Substitutions in a nanobody designed against a polyprenyl synthetase

The target, from a Pseudomonadaceae polyprenyl synthetase and possibly a single domain of it, had this sequence: MQVYARAIGLAFQVQDDILDVESDTATLGKRQGADIARDKPTYPALLGLEAAKHYALELRDQALQALSPFDAAAEPLRQLARYIVERRH

The starting binder was a 114-residue nanobody: QVQLQESGGGLVQAGGSLRLSCAASGSTDNIVGMGWYRQAPGKQREFVAISFPRSEVYAGSVKGRFTISRDNAKNTVYLQMNSLEPEDTAVYYCNVKDLFPDYWGQGTQVTVSA

The two are predicted to dock like this:
Amino acid sequence: MQVYARAIGLAFQVQDDILDVESDTATLGKRQGADIARDKPTYPALLGLEAAKHYALELRDQALQALSPFDAAAEPLRQLARYIVERRH
Amino acid sequence: QVQLQESGGGLVQAGGSLRLSCAASGSTDNIVGMGWYRQAPGKQREFVAISFPRSEVYAGSVKGRFTISRDNAKNTVYLQMNSLEPEDTAVYYCNVKDLFPDYWGQGTQVTVSA
Repeated sequence: MQVYARAIGLAFQVQDDILDVESDTATLGKRQGADIARDKPTYPALLGLEAAKHYALELRDQALQALSPFDAAAEPLRQLARYIVERRH
Repeated sequence: QVQLQESGGGLVQAGGSLRLSCAASGSTDNIVGMGWYRQAPGKQREFVAISFPRSEVYAGSVKGRFTISRDNAKNTVYLQMNSLEPEDTAVYYCNVKDLFPDYWGQGTQVTVSA
């Protein structure tokens, strides 16, 4: 469970950073005066957006593999791992 | 604890090739990805490439010229750098994405002369 909890925590953080960048990109022409990616050490700033997306998916897979010894009772935890990287908000 | 051993840097003429290596040892069971960053003098460290179990991702400036690969039996990542340009001159750092802490190599100098 320690591996699951760590992978989920990182995936959540990476996905939040991705969503923040994609929101800023949607408003790119309006530039909010903040060079947020340059001032904040986010995963897209450190890896680039494409690599950050792949990292989130790999962390989801690590979380799911950590649950492989468990049966259907762990399915809510599996759904959480999938939701984290699929969510849009 | 993960220890990193980098090698393969040096001086090369423009158009030439180098291959960088980074071998990870120690507690390697939680490694998620292995990759490379670089830092030219007076510039910020920038992403170059990373290898995950199911994907490889490159910075746009190196796509088509650099190839990342991984030997999982040796816990080693390689960066084959072809068609080198003077703008590729930098210190190249191995980076390992682990579930707990990330790890960085000490850096290896790559110098591309005109």

Residues are numbered sequentially along each chain, not by an antibody scheme. Every structure and effect described here is a model's prediction, untested by experiment.

The site was mostly helical. The nanobody's CDR2 lay along target E50, A51, H54, Y55 and E58, with binder R54 forming a salt bridge to target D61. CDR3 reached target R6, A7, L47 and Y55, while V32 in CDR1 also touched that tyrosine. From the framework, Y37, F47 and K63 met target L46, L47 and E50, respectively. Each candidate carried substitutions in the nanobody and was compared with the parent sequence, the best design up to that point.

The first candidate combined V57->M in CDR2 with K97->L in CDR3, and its predicted affinity was much lower. Binder V57 had rested on target E50, A51 and H54, and K97 on target L47 and Y55. The model could not place the variant reliably, so contacts offered no explanation, and the starting design remained the parent.

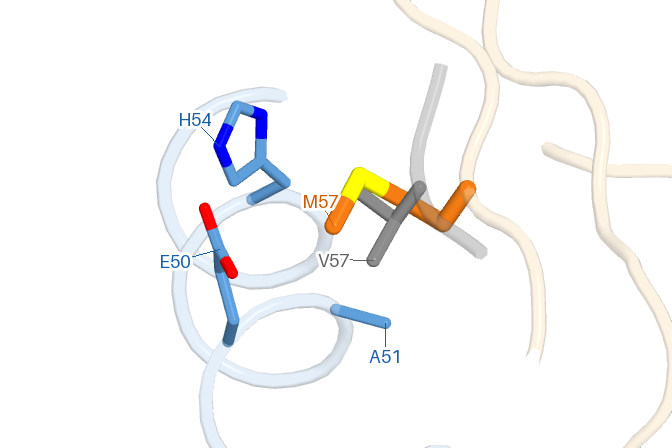
V57->M beside target E50, A51 and H54, with the old side chain gray, the new one orange and target residues blue. In every panel, a dashed line is a polar contact in that particular model; a bond that most other predictions lack is treated as absent in the text.

K97->L with D102->Y came out ahead in the prediction and became the parent sequence. Leucine kept the lysine's contacts with target L47 and Y55 without bringing a charge to that greasy surface. Binder D102 had lacked a stable partner, whereas tyrosine lay against target Y43 and L46. Binder Y37 also moved its hydrogen bond from the backbone of target L46 to that of L47, and D98 gained a backbone bond to target Y55. Better hydrophobic coverage plausibly helped, though neither substitution was isolated.

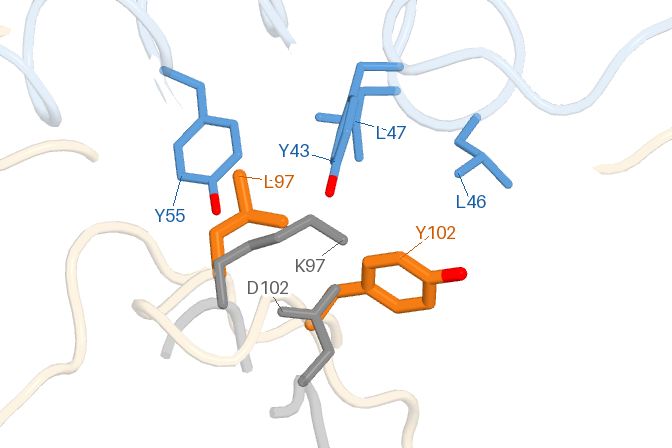
K97->L and D102->Y with target Y43, L46, L47 and Y55.

Pairing P53->K with F100->L made binding far less likely, by the model. Binder P53 had sat against target E58 and F100 against target R6, but the variant had no dependable pose. Losing proline's rigidity or an aromatic face beside the arginine could have been responsible.

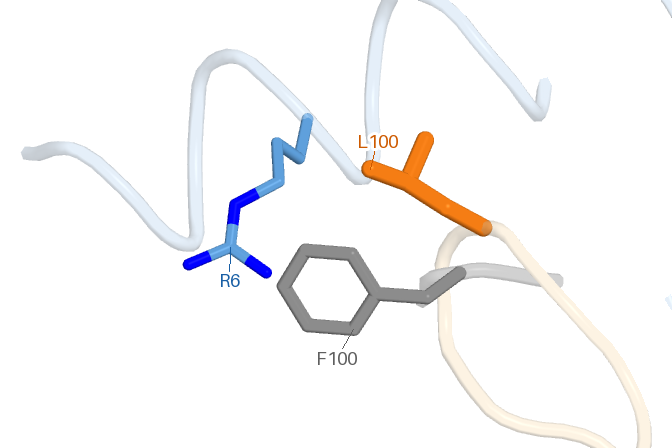
F100->L next to target R6.

I31->L and F52->L together were predicted to impair binding severely. Binder I31 in CDR1 had only grazed target Q62, while F52 in CDR2 spanned target H54, Y55 and E58. No credible complex emerged. The ring's broad contact made its loss the likelier cause.

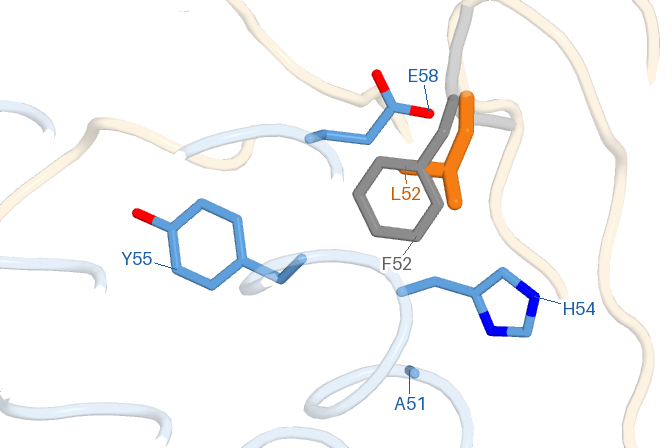
F52->L, overlaid on the parent's pose, with target A51, H54, Y55 and E58.

With L99->I and P101->G, both in CDR3, predicted affinity was higher, and the pair was carried forward. Binder L99 had touched target R6, A7 and L10, with a backbone hydrogen bond to R6. Isoleucine gave up that bond and L10 but added target V3, L59 and Q62. Glycine lost proline's contacts with target L10 and Y43 while keeping the backbone bond to target Y55. A more flexible loop may have let the branched side chain settle into this largely nonpolar patch.

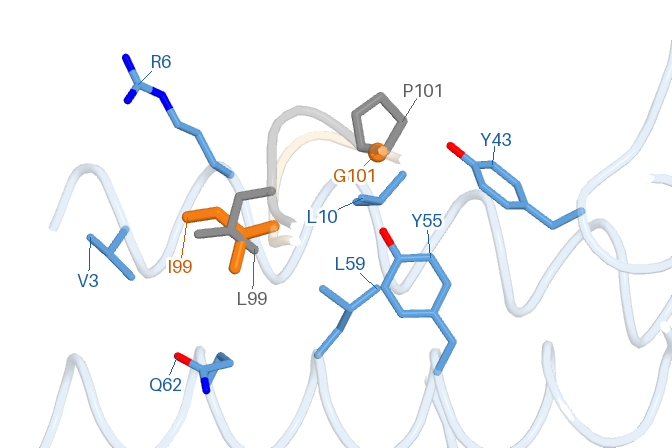
L99->I and P101->G among target V3, R6, L10, Y43, Y55, L59 and Q62.

The candidate carrying P53->R and L97->W fell far behind in the prediction and could not be positioned with confidence. Binder P53 had touched target E58, and L97 target L47 and Y55. Tryptophan may have been too bulky there, or arginine may have unsettled CDR2 despite the acidic neighbor.

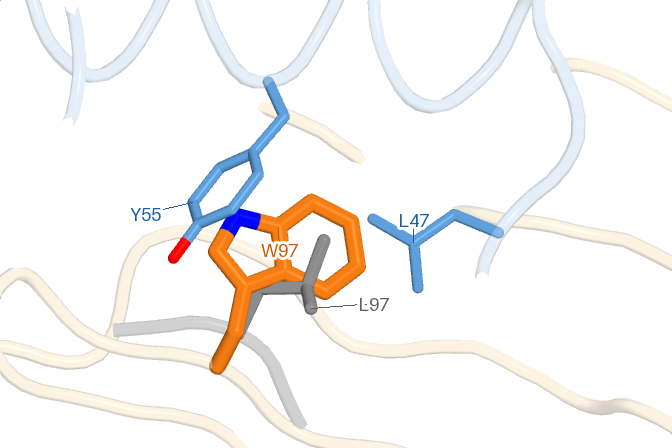
L97->W, overlaid on the parent's pose, with target L47 and Y55.

T28->I with V57->M left predicted affinity essentially unchanged, and the parent was kept. Binder position 28, in CDR1, had no lasting contact with either side chain. In this parent V57 touched target E50 and H54; the longer methionine also reached A51, without an evident net benefit.

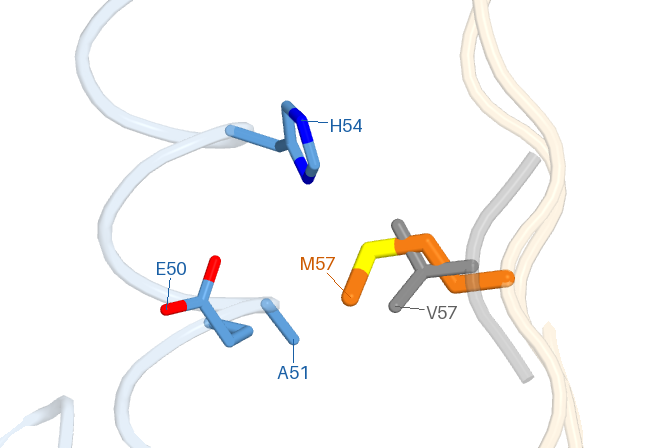
V57->M against target E50, A51 and H54.

The CDR2 substitutions P53->N and R54->H were predicted to weaken binding sharply. The parent's proline had met target E58, and its arginine had paired with target D61. The variant's placement was uncertain, but histidine, shorter and mostly neutral, would be a poor substitute in that salt bridge.

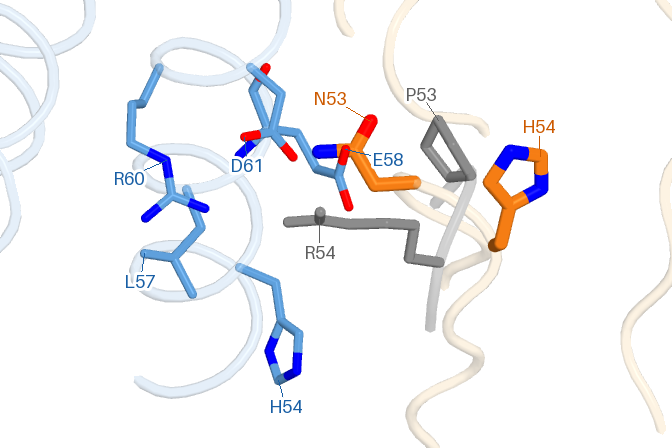
P53->N and R54->H, overlaid on the parent's pose, near target H54, E58, R60 and D61.

For F52->T with D98->V, predicted affinity was far lower, and no trustworthy pose remained. Threonine is too small to cover target H54, Y55 and E58 as binder F52 had. Binder D98 had bonded to target Y55 through its backbone, which valine could have disturbed by changing the loop's shape.

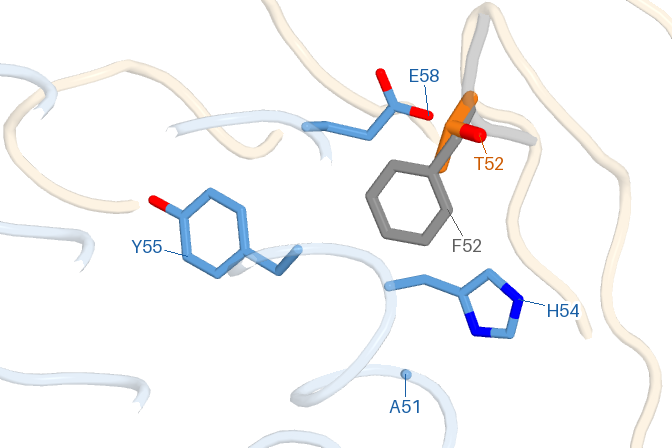
F52->T, overlaid on the parent's pose, with target A51, H54, Y55 and E58.

I99->L and Y102->D, which restored two starting residues, came out behind in the prediction. Leucine regained the backbone bond to target R6 and still touched A7, but lost target V3, L59 and Q62. Aspartate only brushed target Y43, where tyrosine had covered Y43 and L46. The recovered bond apparently did not make up for the lost packing.

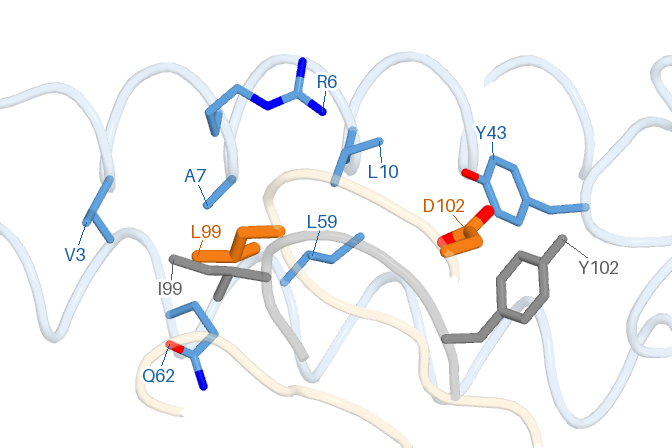
I99->L and Y102->D with target V3, R6, A7, L10, Y43, L59 and Q62.

A candidate with F100->Y and Y102->L was about as likely to bind as the parent, by the model, and was not adopted. Binder Y100 still lay on target R6, and L102 on target Y43 and L46. This suggested that position 102 needed hydrophobic bulk more than a ring, and that position 100 could accept a hydroxyl.

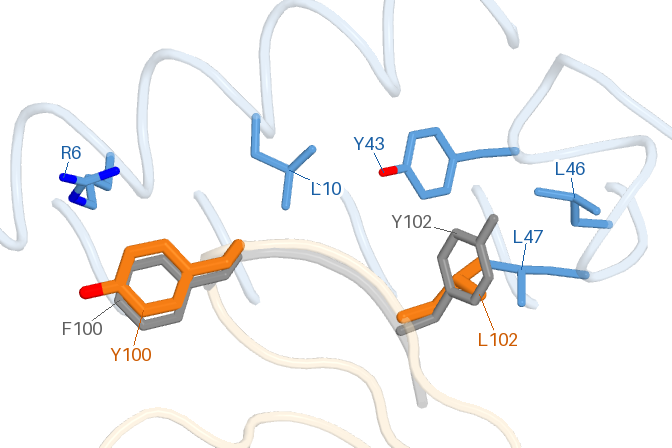
F100->Y and Y102->L near target R6, L10, Y43, L46 and L47.

Combining F52->M and P53->E lowered predicted affinity greatly and left the binding mode unresolved. Methionine lacks the flat face that binder F52 had presented to target H54, Y55 and E58. Glutamate in place of proline would also put a negative charge beside target E58. Either could have hurt.

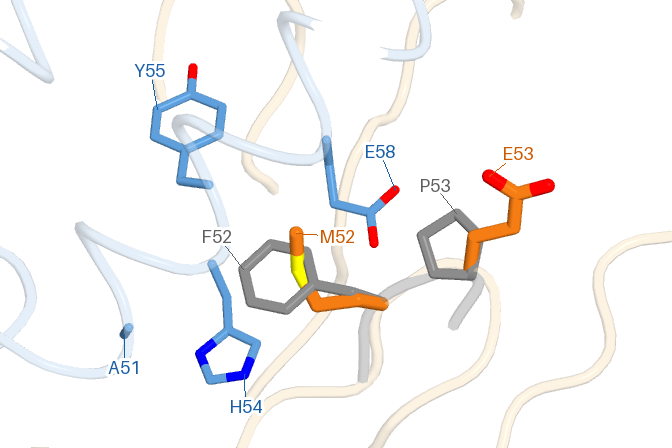
F52->M and P53->E, overlaid on the parent's pose, with target A51, H54, Y55 and E58.

N95->F and I99->P put the design far behind in the prediction. Binder N95, at the base of CDR3, had scarcely reached target L47, while phenylalanine pressed on L46 and L47. Proline kept most of isoleucine's partners but lost target V3. Binder G101 lost its bond to target Y55, and Y37 shifted from target L47 back to L46. The new bulk or the stiffer backbone may have displaced the loop.

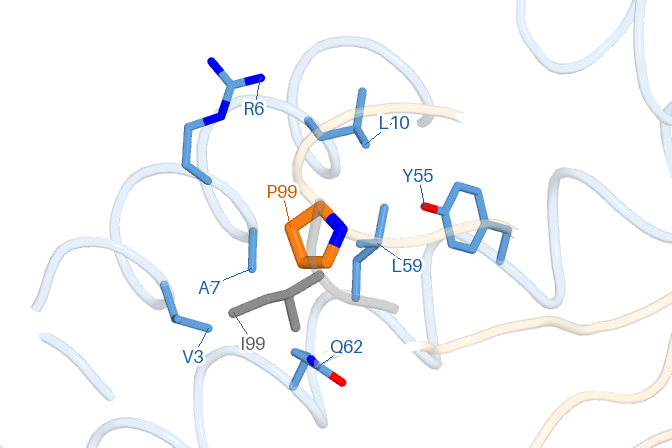
I99->P among target V3, R6, A7, L10, Y55, L59 and Q62.

D98->E with I99->L was predicted to impair binding heavily. Glutamate preserved the backbone bond to target Y55, but leucine again traded target V3, L59 and Q62 for a bond to R6, and binder G101 no longer bonded to Y55. Both returns to leucine had now fared worse in the model, consistent with a preference for isoleucine, although each came with another change.

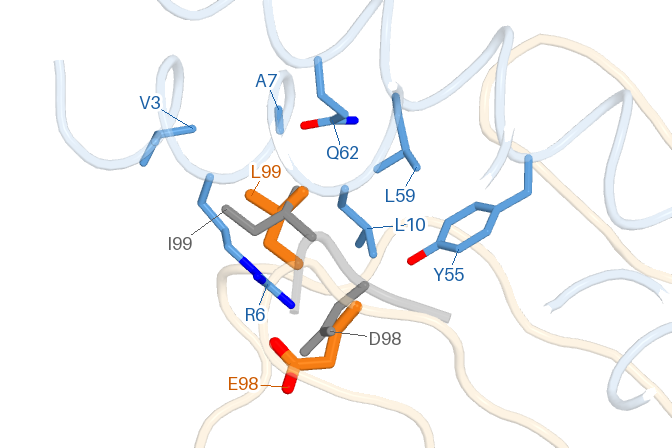
D98->E and I99->L with target V3, R6, A7, L10, Y55, L59 and Q62.

V57->M alongside N95->L raised predicted affinity, giving a new parent sequence. Methionine added target A51 to valine's contacts with E50 and H54, and binder V32 gained contact with target Y55. Leucine, like asparagine, hardly touched target L47. Since V57->M had brought no gain when paired with T28->I, L95 may have contributed, perhaps by supporting CDR3, but its contacts did not show how.

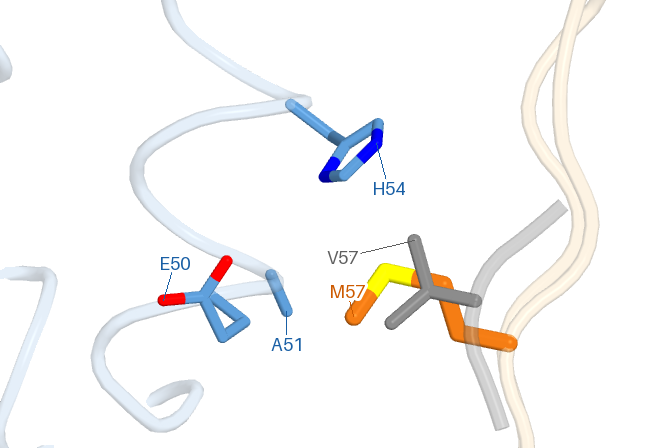
V57->M alongside target E50, A51 and H54.

The model rated V32->T with L97->F much less likely to bind and found no convincing pose. Binder V32 had nestled against target Y55, E58 and Q62, and L97 against target L47 and Y55. Threonine added polarity beside the tyrosine, while phenylalanine, like tryptophan earlier, may have crowded position 97.

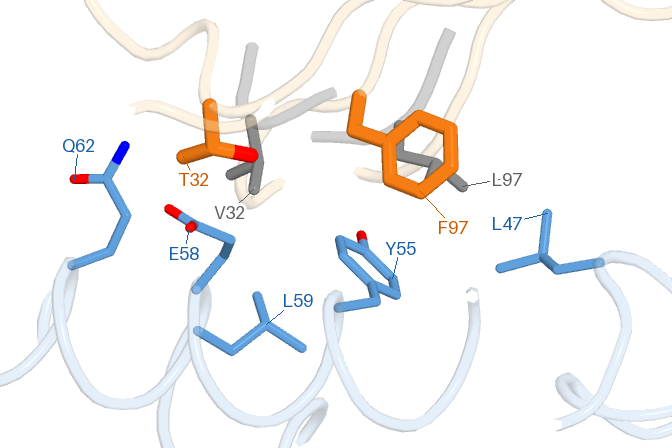
V32->T and L97->F near target L47, Y55, E58, L59 and Q62.

Predicted affinity dropped steeply with F52->R and Y102->G. The pair removed the binder's ring on target H54, Y55 and E58 as well as the side chain covering target Y43 and L46. With two packing surfaces altered and no reliable complex to inspect, the loss could not be apportioned.

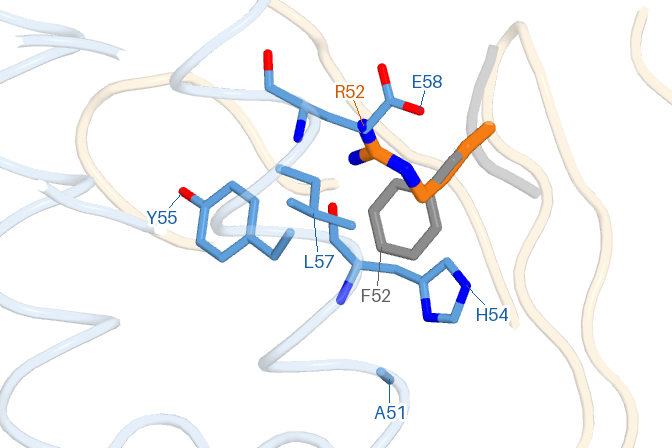
F52->R, overlaid on the parent's pose, with target A51, H54, Y55, L57 and E58.

V32->K plus F100->M finished well behind the parent in the prediction, a large loss. Lysine kept only target Q62, losing valine's contacts with Y55 and E58, while methionine stayed on target R6. Binder R54 lost a salt bridge to target E58, and I99 slipped off target V3 and L59. A long, charged residue at position 32 may have disrupted its neighbors.

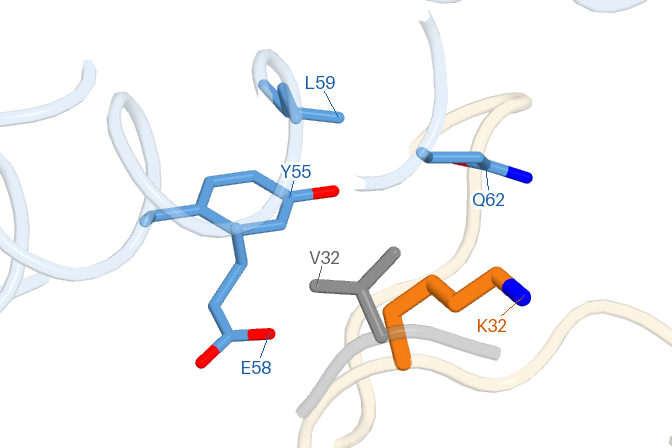
V32->K with target Y55, E58, L59 and Q62.

M57->N with G101->N was predicted to bind far more weakly. Binder N57 hydrogen-bonded to target E50 but lost methionine's contacts with A51 and H54. Binder N101 only skimmed target L10 and Y55, without glycine's backbone bond to Y55. The new polar contact apparently could not offset these losses.

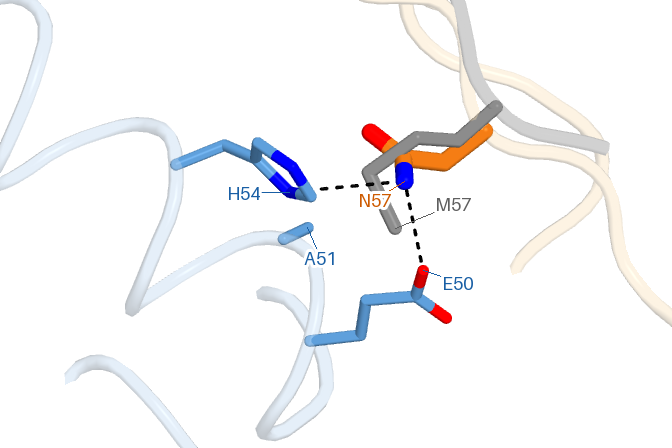
M57->N beside target E50, A51 and H54.

The best design overall was the parent established by V57->M and N95->L, which also carried K97->L, L99->I, P101->G and D102->Y. Its interface was modelled with confidence, and its predicted affinity was much higher than that of the starting nanobody.

Its sequence was: QVQLQESGGGLVQAGGSLRLSCAASGSTDNIVGMGWYRQAPGKQREFVAISFPRSEMYAGSVKGRFTISRDNAKNTVYLQMNSLEPEDTAVYYCLVLDIFGYYWGQGTQVTVSA

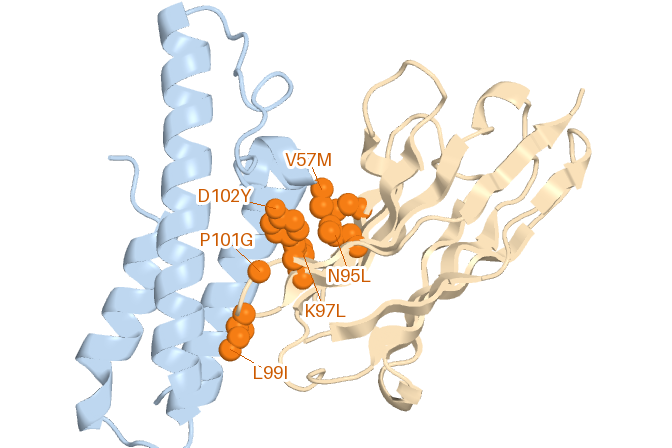
The final complex, with the target pale blue, the binder pale orange and side chains that differ from the start as orange spheres.

For this target, the predictions favored hydrophobic packing around target Y55, supplied by a compact valine at binder position 32, phenylalanine at 52 and leucine at 97, with backbone hydrogen bonds from D98 and G101. They also favored isoleucine at binder position 99 to reach target V3 and L59, an aromatic residue at 100 against target R6, and tyrosine or leucine at 102 over target Y43 and L46. In CDR2, the preferred design kept P53 and the arginine that paired with target E58 and D61. Methionine at binder position 57 was favored in company with L95.

The predictions argued against replacing binder F52 or P53, placing large rings at 95 or 97, putting polar residues at 32 or 57, or stripping hydrophobic bulk from 102. Because substitutions came in pairs, these preferences remained inferences, and context mattered: V57->M and K97->L fared very poorly together in the starting design, yet both belonged to the best predicted binder.